The binder covers a largely helical surface of a death domain-containing protein from Bacillota, where exposed aromatic and aliphatic side chains lie among acidic and other polar groups.

Target sequence: MSELHLLDILAARRGCFISDLNLSPILRRAALLDLCRMETNKFPLSQWQDTVRYLTGIEKDFASIEEIKAFLRNEVKL

Starting 71-residue minibinder: SPEFLDAIVRDAKKQIEVAKEVAKKIKDEKIRKIFEVAVEILEKFYNDPDSVSLDKINQVFKVVHKYRFRQ

A model of the two together, with the target as the first chain:
């Protein structure tokens, strides 16, 4: 059985499908806020990169989770 | 990443069961047939993820999302 992805955790928190996080503006914003607030040491950078790309569509290469969180705070005006 | 694909496959599996229940409630036969085709594509993707492109599966997710709330 595969380990859970960061996207699985975000969807479970909101009681929805992963695809709903992309298709619903309300759920998408909630997931981005949750992502900004999550601990950096629970999931690898690759999963954070997957998640940001999926939720935002932005293909920027992030070198660290901290860079991702800073980006999200600026882009989503948290 | 391969972990990303695995997550999308797991999501598709969860949607199959919900989509089958929704299909029972769709009264318009043309719309129900479209939805049943979407379910078939979800099942194909779950059984063989390489057989359905991510673009195609994303279109199917959009169809399922749209009709889940037509009650």

All structures and effects on binding described here come from computation, not experiment.

In the starting model, binder F4 lies against target L7, D50 and Y54. Further along helix 1, binder R10 pairs with target D8, and binder D11 hydrogen-bonds to the backbone of target I18 and S19. Helix 3 covers target S19, D20 and L23, and both helices meet target F17. Each trial modifies the parent, the best design so far, and is compared with it.

## Trial 1: S1K and A7Y

S1K with A7Y is predicted to be strongly deleterious. At the binder's N terminus, K1 loses the hydrogen bond that serine makes to target D50, while Y7 in helix 1 rests on target H5, as alanine does. Binder E3 trades its hydrogen bond to target Q47 for a backbone bond to target D50, bringing two negative charges close, and binder D11 loses its bond to the target S19 backbone. Either substitution could cause this rearrangement.

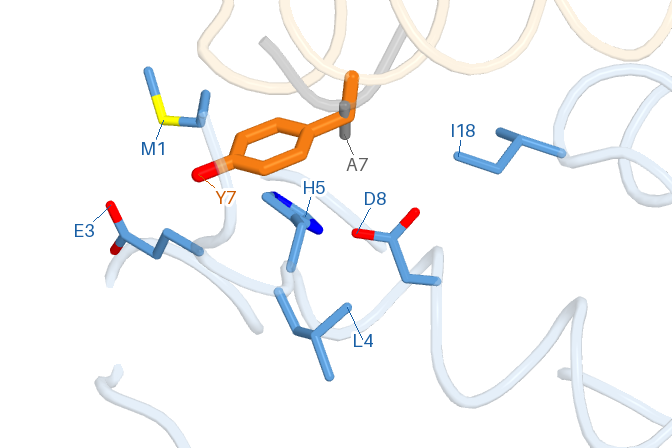
Binder A7Y near target H5, D8 and I18, with the old side chain gray, the new one orange and target residues blue. In every panel, a dashed line is a polar contact in that particular model; the description keeps to bonds found in a majority of the models.

## Trial 2: Q15I and R68W

With Q15I and R68W, predicted affinity falls. Both new side chains, on helices 1 and 3 respectively, still touch target F17. However, isoleucine cannot keep the hydrogen bond to target S19, nor tryptophan the salt bridge to target D20. New hydrogen bonds from binder D11 and H65 to target S19 apparently do not compensate.

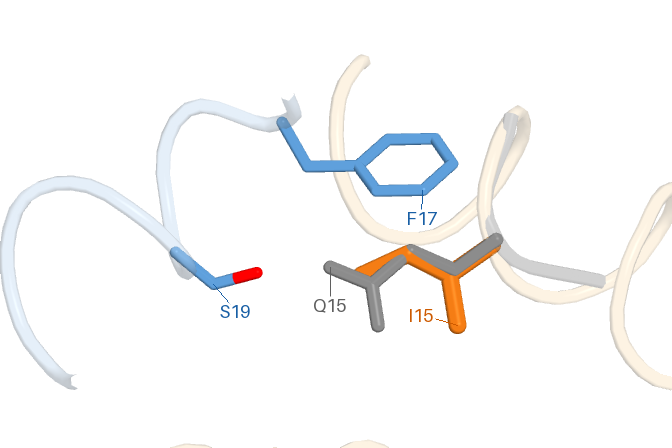
Binder Q15I beside target F17 and S19.

## Trial 3: D6K and H65Y

D6K and H65Y together are predicted to strengthen binding, and this design becomes the parent. In helix 3, Y65 gives up histidine's hydrogen bond to target D20 but lies across target D20, L23 and S24. Binder R10 also gains a hydrogen bond to the backbone of target E3. The larger ring's broader coverage is a plausible cause, although the charge reversal at binder position 6 could contribute without lasting target contact.

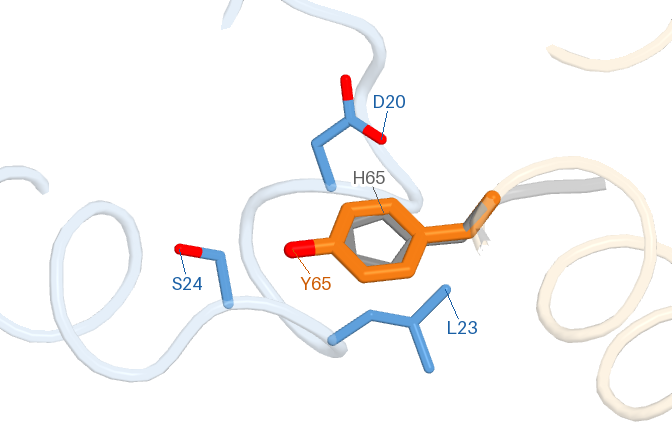
Binder H65Y with target D20, L23 and S24.

## Trial 4: D11E and Q15N

The helix 1 substitutions D11E and Q15N are predicted to weaken binding greatly. Binder E11 retains aspartate's hydrogen bonds to target I18 and S19, whereas the shorter N15 loses its bond to target S19 and only grazes target F17. The extra length of glutamate may be awkward so close to the target backbone, but the contacts do not clearly explain so large a loss.

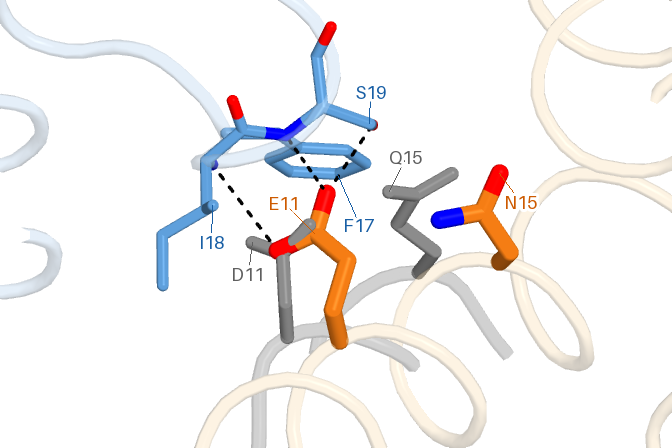
Binder D11E and Q15N with target F17, I18 and S19.

## Trial 5: K62S and R68A

Shortening two helix 3 side chains through K62S and R68A is predicted to be harmful. Binder S62 scarcely reaches target L23, against which lysine rests. Binder A68 loses both the contact with target F17 and the salt bridge to target D20, and binder R10 releases the target E3 backbone. These long basic residues probably contribute through their hydrocarbon stems as well as their charge.

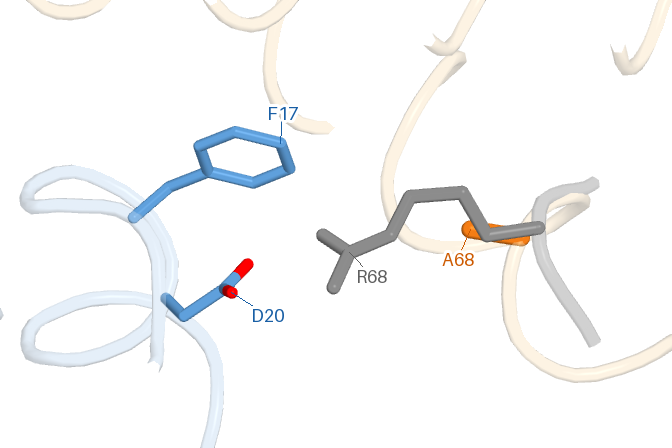
Binder R68A beside target F17 and D20.

## Trial 6: E3H and F61Y

When E3H is combined with F61Y, predicted affinity falls. In helix 1, H3 is as loosely associated with target H5 and Q47 as the parent's glutamate. In helix 3, Y61 sits against target S19 just as phenylalanine does. The contacts offer no explanation for the decline.

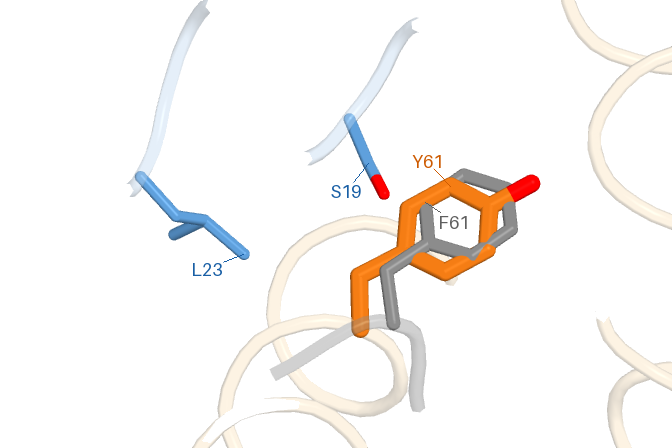
Binder F61Y near target S19 and L23.

## Trial 7: S1M and D11A

S1M with D11A is predicted to be deleterious. Binder M1 loses the hydrogen bond to target D50. Binder A11 still touches target I18 but has no carboxylate to accept hydrogen bonds from target I18 and S19, and both it and binder Q15 lose their packing against target F17. Two polar attachments disappear together, so their separate costs are unknown.

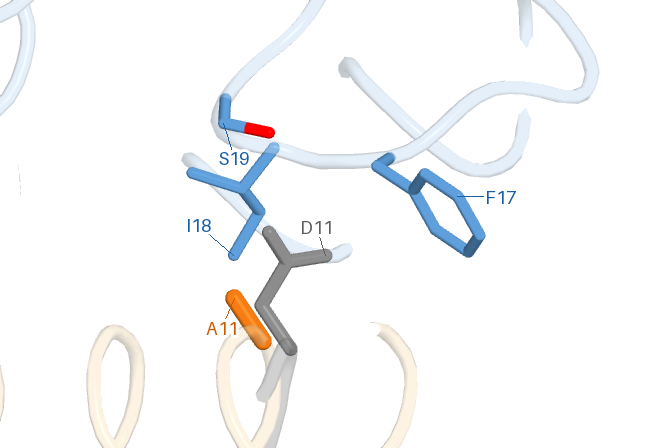
Binder D11A with target F17, I18 and S19.

## Trial 8: Q15F and Y65V

Q15F and Y65V are predicted to be very harmful, and the variant cannot be placed reliably on the target. Phenylalanine lacks the amide with which binder Q15 bonds to target S19, and valine is much smaller than the tyrosine spanning target D20, L23 and S24. Either difference could matter, but the new contacts are unknown.

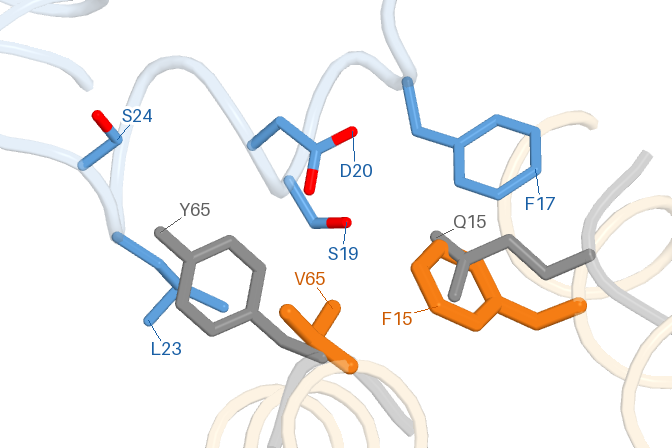
Binder Q15F and Y65V with target F17, S19, D20, L23 and S24.

## Trial 9: E3R and A7F

With E3R and A7F in helix 1, predicted affinity falls sharply. Binder R3 lies near the like charge of target R53, and binder F7 reaches beyond target H5 to L7 and I18. The binder shifts, separating its S1, F4 and I8 from target D50, L7 and Y54, respectively. The added ring contacts thus accompany a loss of established ones, perhaps through crowding, repulsion or both.

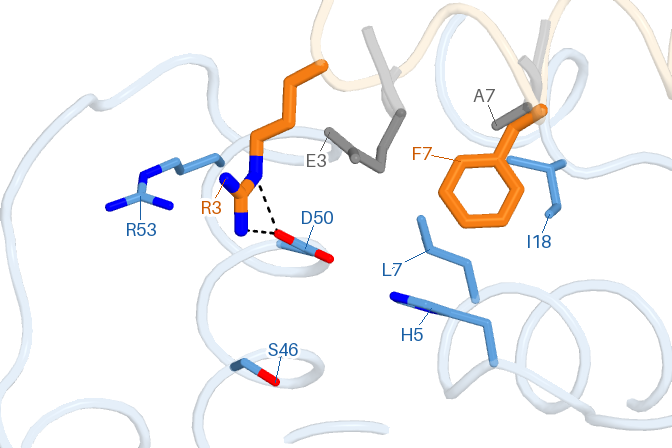
Binder A7F and E3R near target H5, L7, I18, D50 and R53, with the old binder superimposed on the new pose.

## Trial 10: F4M and F61V

Replacing two phenylalanines through F4M and F61V is predicted to weaken binding. Binder M4 in helix 1 still meets target L7, D50 and Y54, and V61 in helix 3 still meets target S19, but binder I8 loses contact with target Y54. A flexible or small side chain may reach the same neighbours without covering them as well as a flat ring.

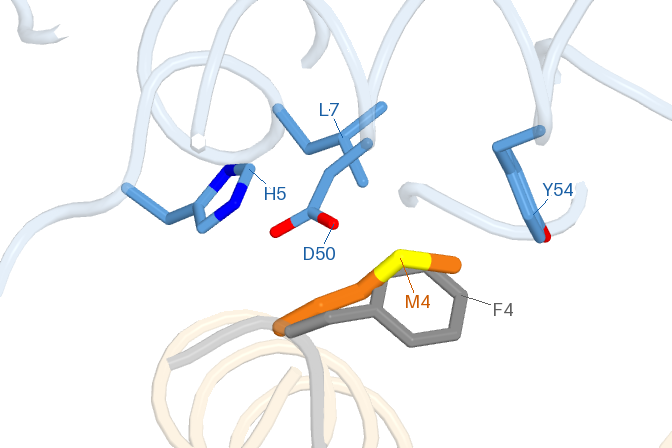
Binder F4M with target H5, L7, D50 and Y54.

## Trial 11: F4M and Y65L

Paired with Y65L, F4M is predicted to be strongly deleterious. Binder M4 again keeps phenylalanine's partners, while L65 retains target L23 but loses target D20 and S24. Because trial 10 shares F4M and suffers less, the comparison suggests that Y65L costs more than F61V in this background.

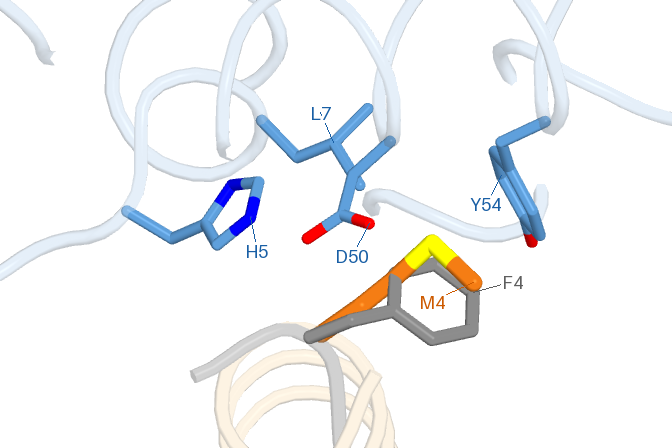
Binder F4M among target H5, L7, D50 and Y54.

## Trial 12: F4V and Y65I

F4V and Y65I produce a large fall in predicted affinity. Binder V4 no longer reaches target Y54, and I65 no longer reaches target S24. Binder A7 also parts from target H5, and binder R10 from the target E3 backbone. Both replacements are hydrophobic, which suggests that size and shape also matter at one or both positions.

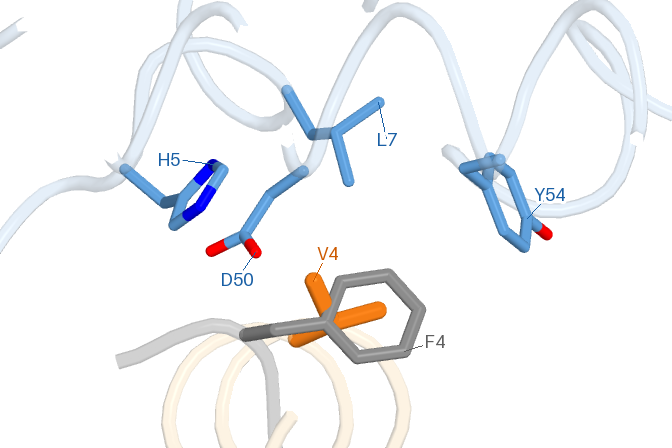
Binder F4V with target H5, L7, D50 and Y54.

## Trial 13: Q15T and R68E

Q15T with R68E is predicted to weaken binding severely. Binder T15 only brushes target F17 and S19. Binder E68 makes no lasting contact, and its acid may be repelled by target D20, arginine's salt-bridge partner. Binder D11 also shifts its packing from target F17 to S19, so that target ring loses cover from both helices.

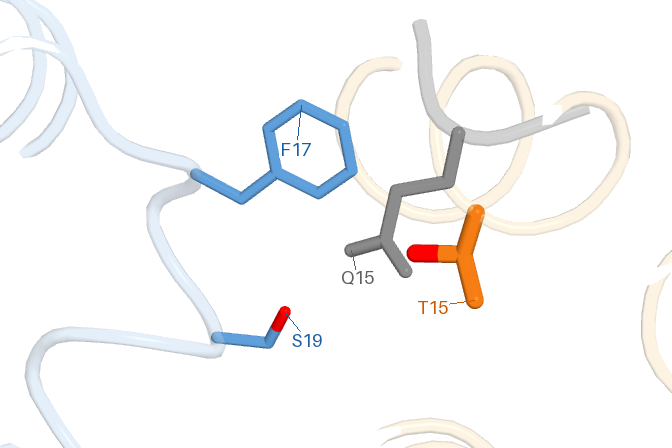
Binder Q15T beside target F17 and S19.

## Trial 14: R10Q and R68L

Together, R10Q and R68L are predicted to be highly deleterious, with no dependable model of the complex. In the parent, these arginines on helices 1 and 3 form salt bridges to target D8 and D20, respectively. Neither replacement is charged, so loss of those pairings is a reasonable inference, though the uncertain structure cannot confirm it.

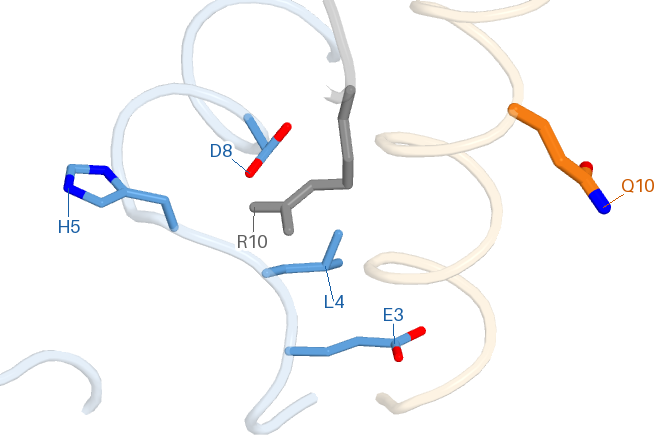
Binder R10Q near target E3, L4, H5 and D8, with the variant superimposed on the earlier design's pose.

## Trial 15: F4L and Y65Q

F4L and Y65Q lower predicted affinity. Binder L4 keeps target D50 but loses the hydrophobic partners L7 and Y54, and binder E3 approaches the like charge of target D50. Binder Q65 loses target S24 yet touches target L23 and hydrogen-bonds to target D20, as the original histidine does. That bond might explain why the penalty is smaller than in trials 11 and 12, although position 4 also differs.

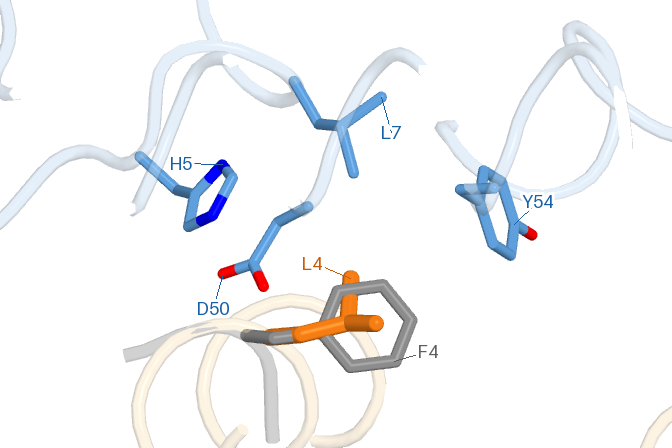
Binder F4L with target H5, L7, D50 and Y54.

## Trial 16: S1Y and F61Y

The combination of S1Y and F61Y is predicted to be harmful. Binder Y1 merely skims target D50, to which serine hydrogen-bonds, while Y61 keeps its contact with target S19 and gains no bond through its hydroxyl. The lost terminal bond may be responsible, but F61Y also appears in the unfavorable trial 6 and could carry its own cost.

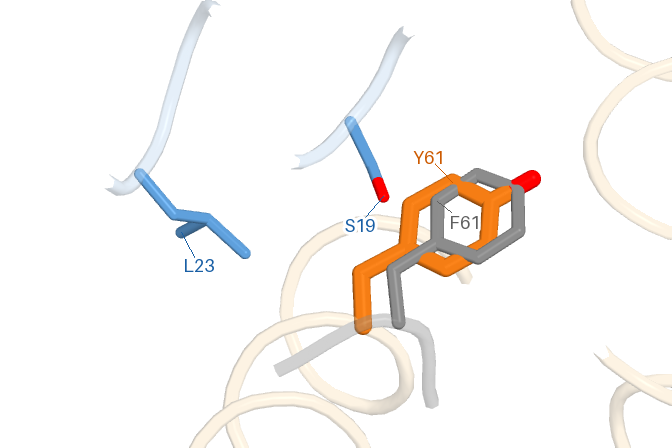
Binder F61Y beside target S19 and L23.

## Trial 17: F4I and Y65T

With F4I and Y65T, predicted affinity falls steeply. Binder I4 preserves contact with target L7, D50 and Y54, but binder I8 comes away from target Y54. The short T65 hardly reaches target D20 and L23 and loses target S24. Packing therefore appears to loosen on both helices at once.

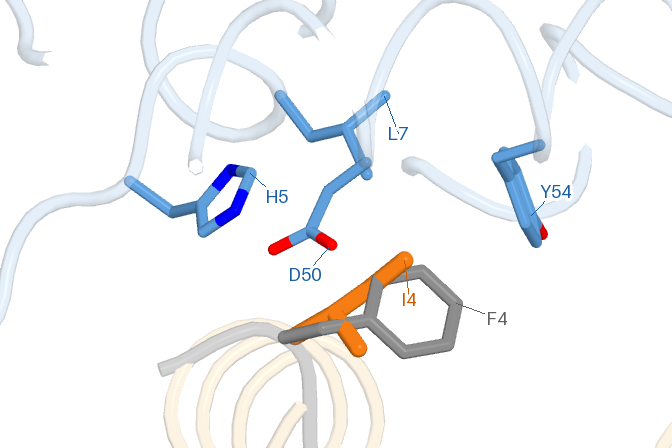
Binder F4I with target H5, L7, D50 and Y54.

## Trial 18: E3D and F35L

E3D with F35L is predicted to be beneficial, and both are carried into the new parent. Binder D3 hydrogen-bonds to target Q47, which the longer glutamate only grazes in the previous parent, and binder S1 adds a backbone hydrogen bond to target D50. The shorter acid may seat the start of helix 1 better. Position 35 in helix 2 has no persistent target contact before or after, but an indirect contribution remains possible.

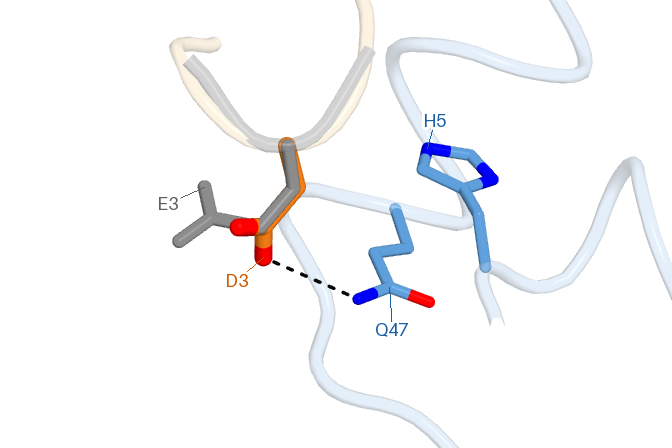
Binder E3D near target H5 and Q47.

## Trial 19: Q15N and Q59A

Q15N with Q59A is predicted to be roughly neutral, and the parent is retained. Here binder N15 keeps both the contact with target F17 and the hydrogen bond to target S19. Position 59 in helix 3 does not steadily engage the target with either side chain. Asparagine can apparently serve at position 15, which points to D11E, alone or with Q15N, as the problem in trial 4, although the parents differ.

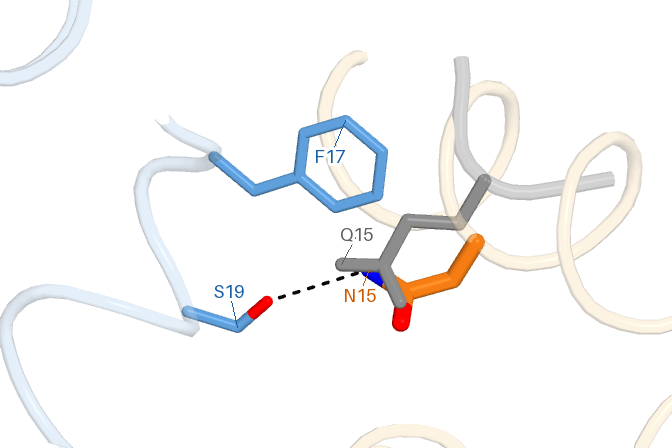
Binder Q15N beside target F17 and S19.

## Final design and interface preferences

The best design is that of trial 18, carrying E3D, D6K, F35L and H65Y. Its interface is modelled with confidence, and its predicted binding is much stronger than that of the starting design.

Final sequence: SPDFLKAIVRDAKKQIEVAKEVAKKIKDEKIRKILEVAVEILEKFYNDPDSVSLDKINQVFKVVYKYRFRQ

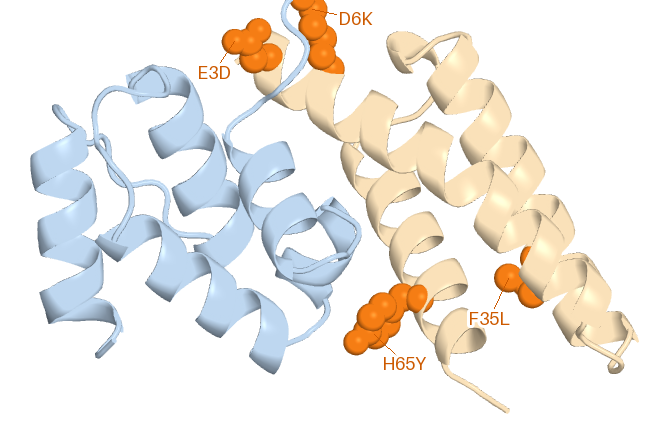
The final complex, with the target pale blue, the binder pale orange and side chains that differ from the start shown as orange spheres.

Because every trial pairs two substitutions, preferences at single positions are inferences. On binder helix 1, the predictions favor short polar side chains at the tip, with S1 bonding to target D50 and D3 to target Q47. They favor phenylalanine at position 4 over target L7 and Y54, supported by binder I8, and a small residue at position 7. Binder R10 supplies a positive charge for target D8, and D11 a short carboxylate for the backbone of target I18 and S19. Position 15 suits an amide that can bond to target S19 while joining binder K14 and V18 around target F17.

On helix 3, the predictions favor F61 against target S19, a long side chain such as K62 against target L23, and tyrosine at position 65 across target D20, L23 and S24. Arginine at position 68 both covers target F17 and pairs with target D20.

The predictions argue against aromatic bulk at binder position 7, non-aromatic replacements at positions 4 and 65, and lengthening or truncating D11. They also disfavor removing the interface arginines, placing like charges near target D20 or R53, and exchanging the hydrogen-bonding groups at binder positions 1 and 15 for hydrophobic ones.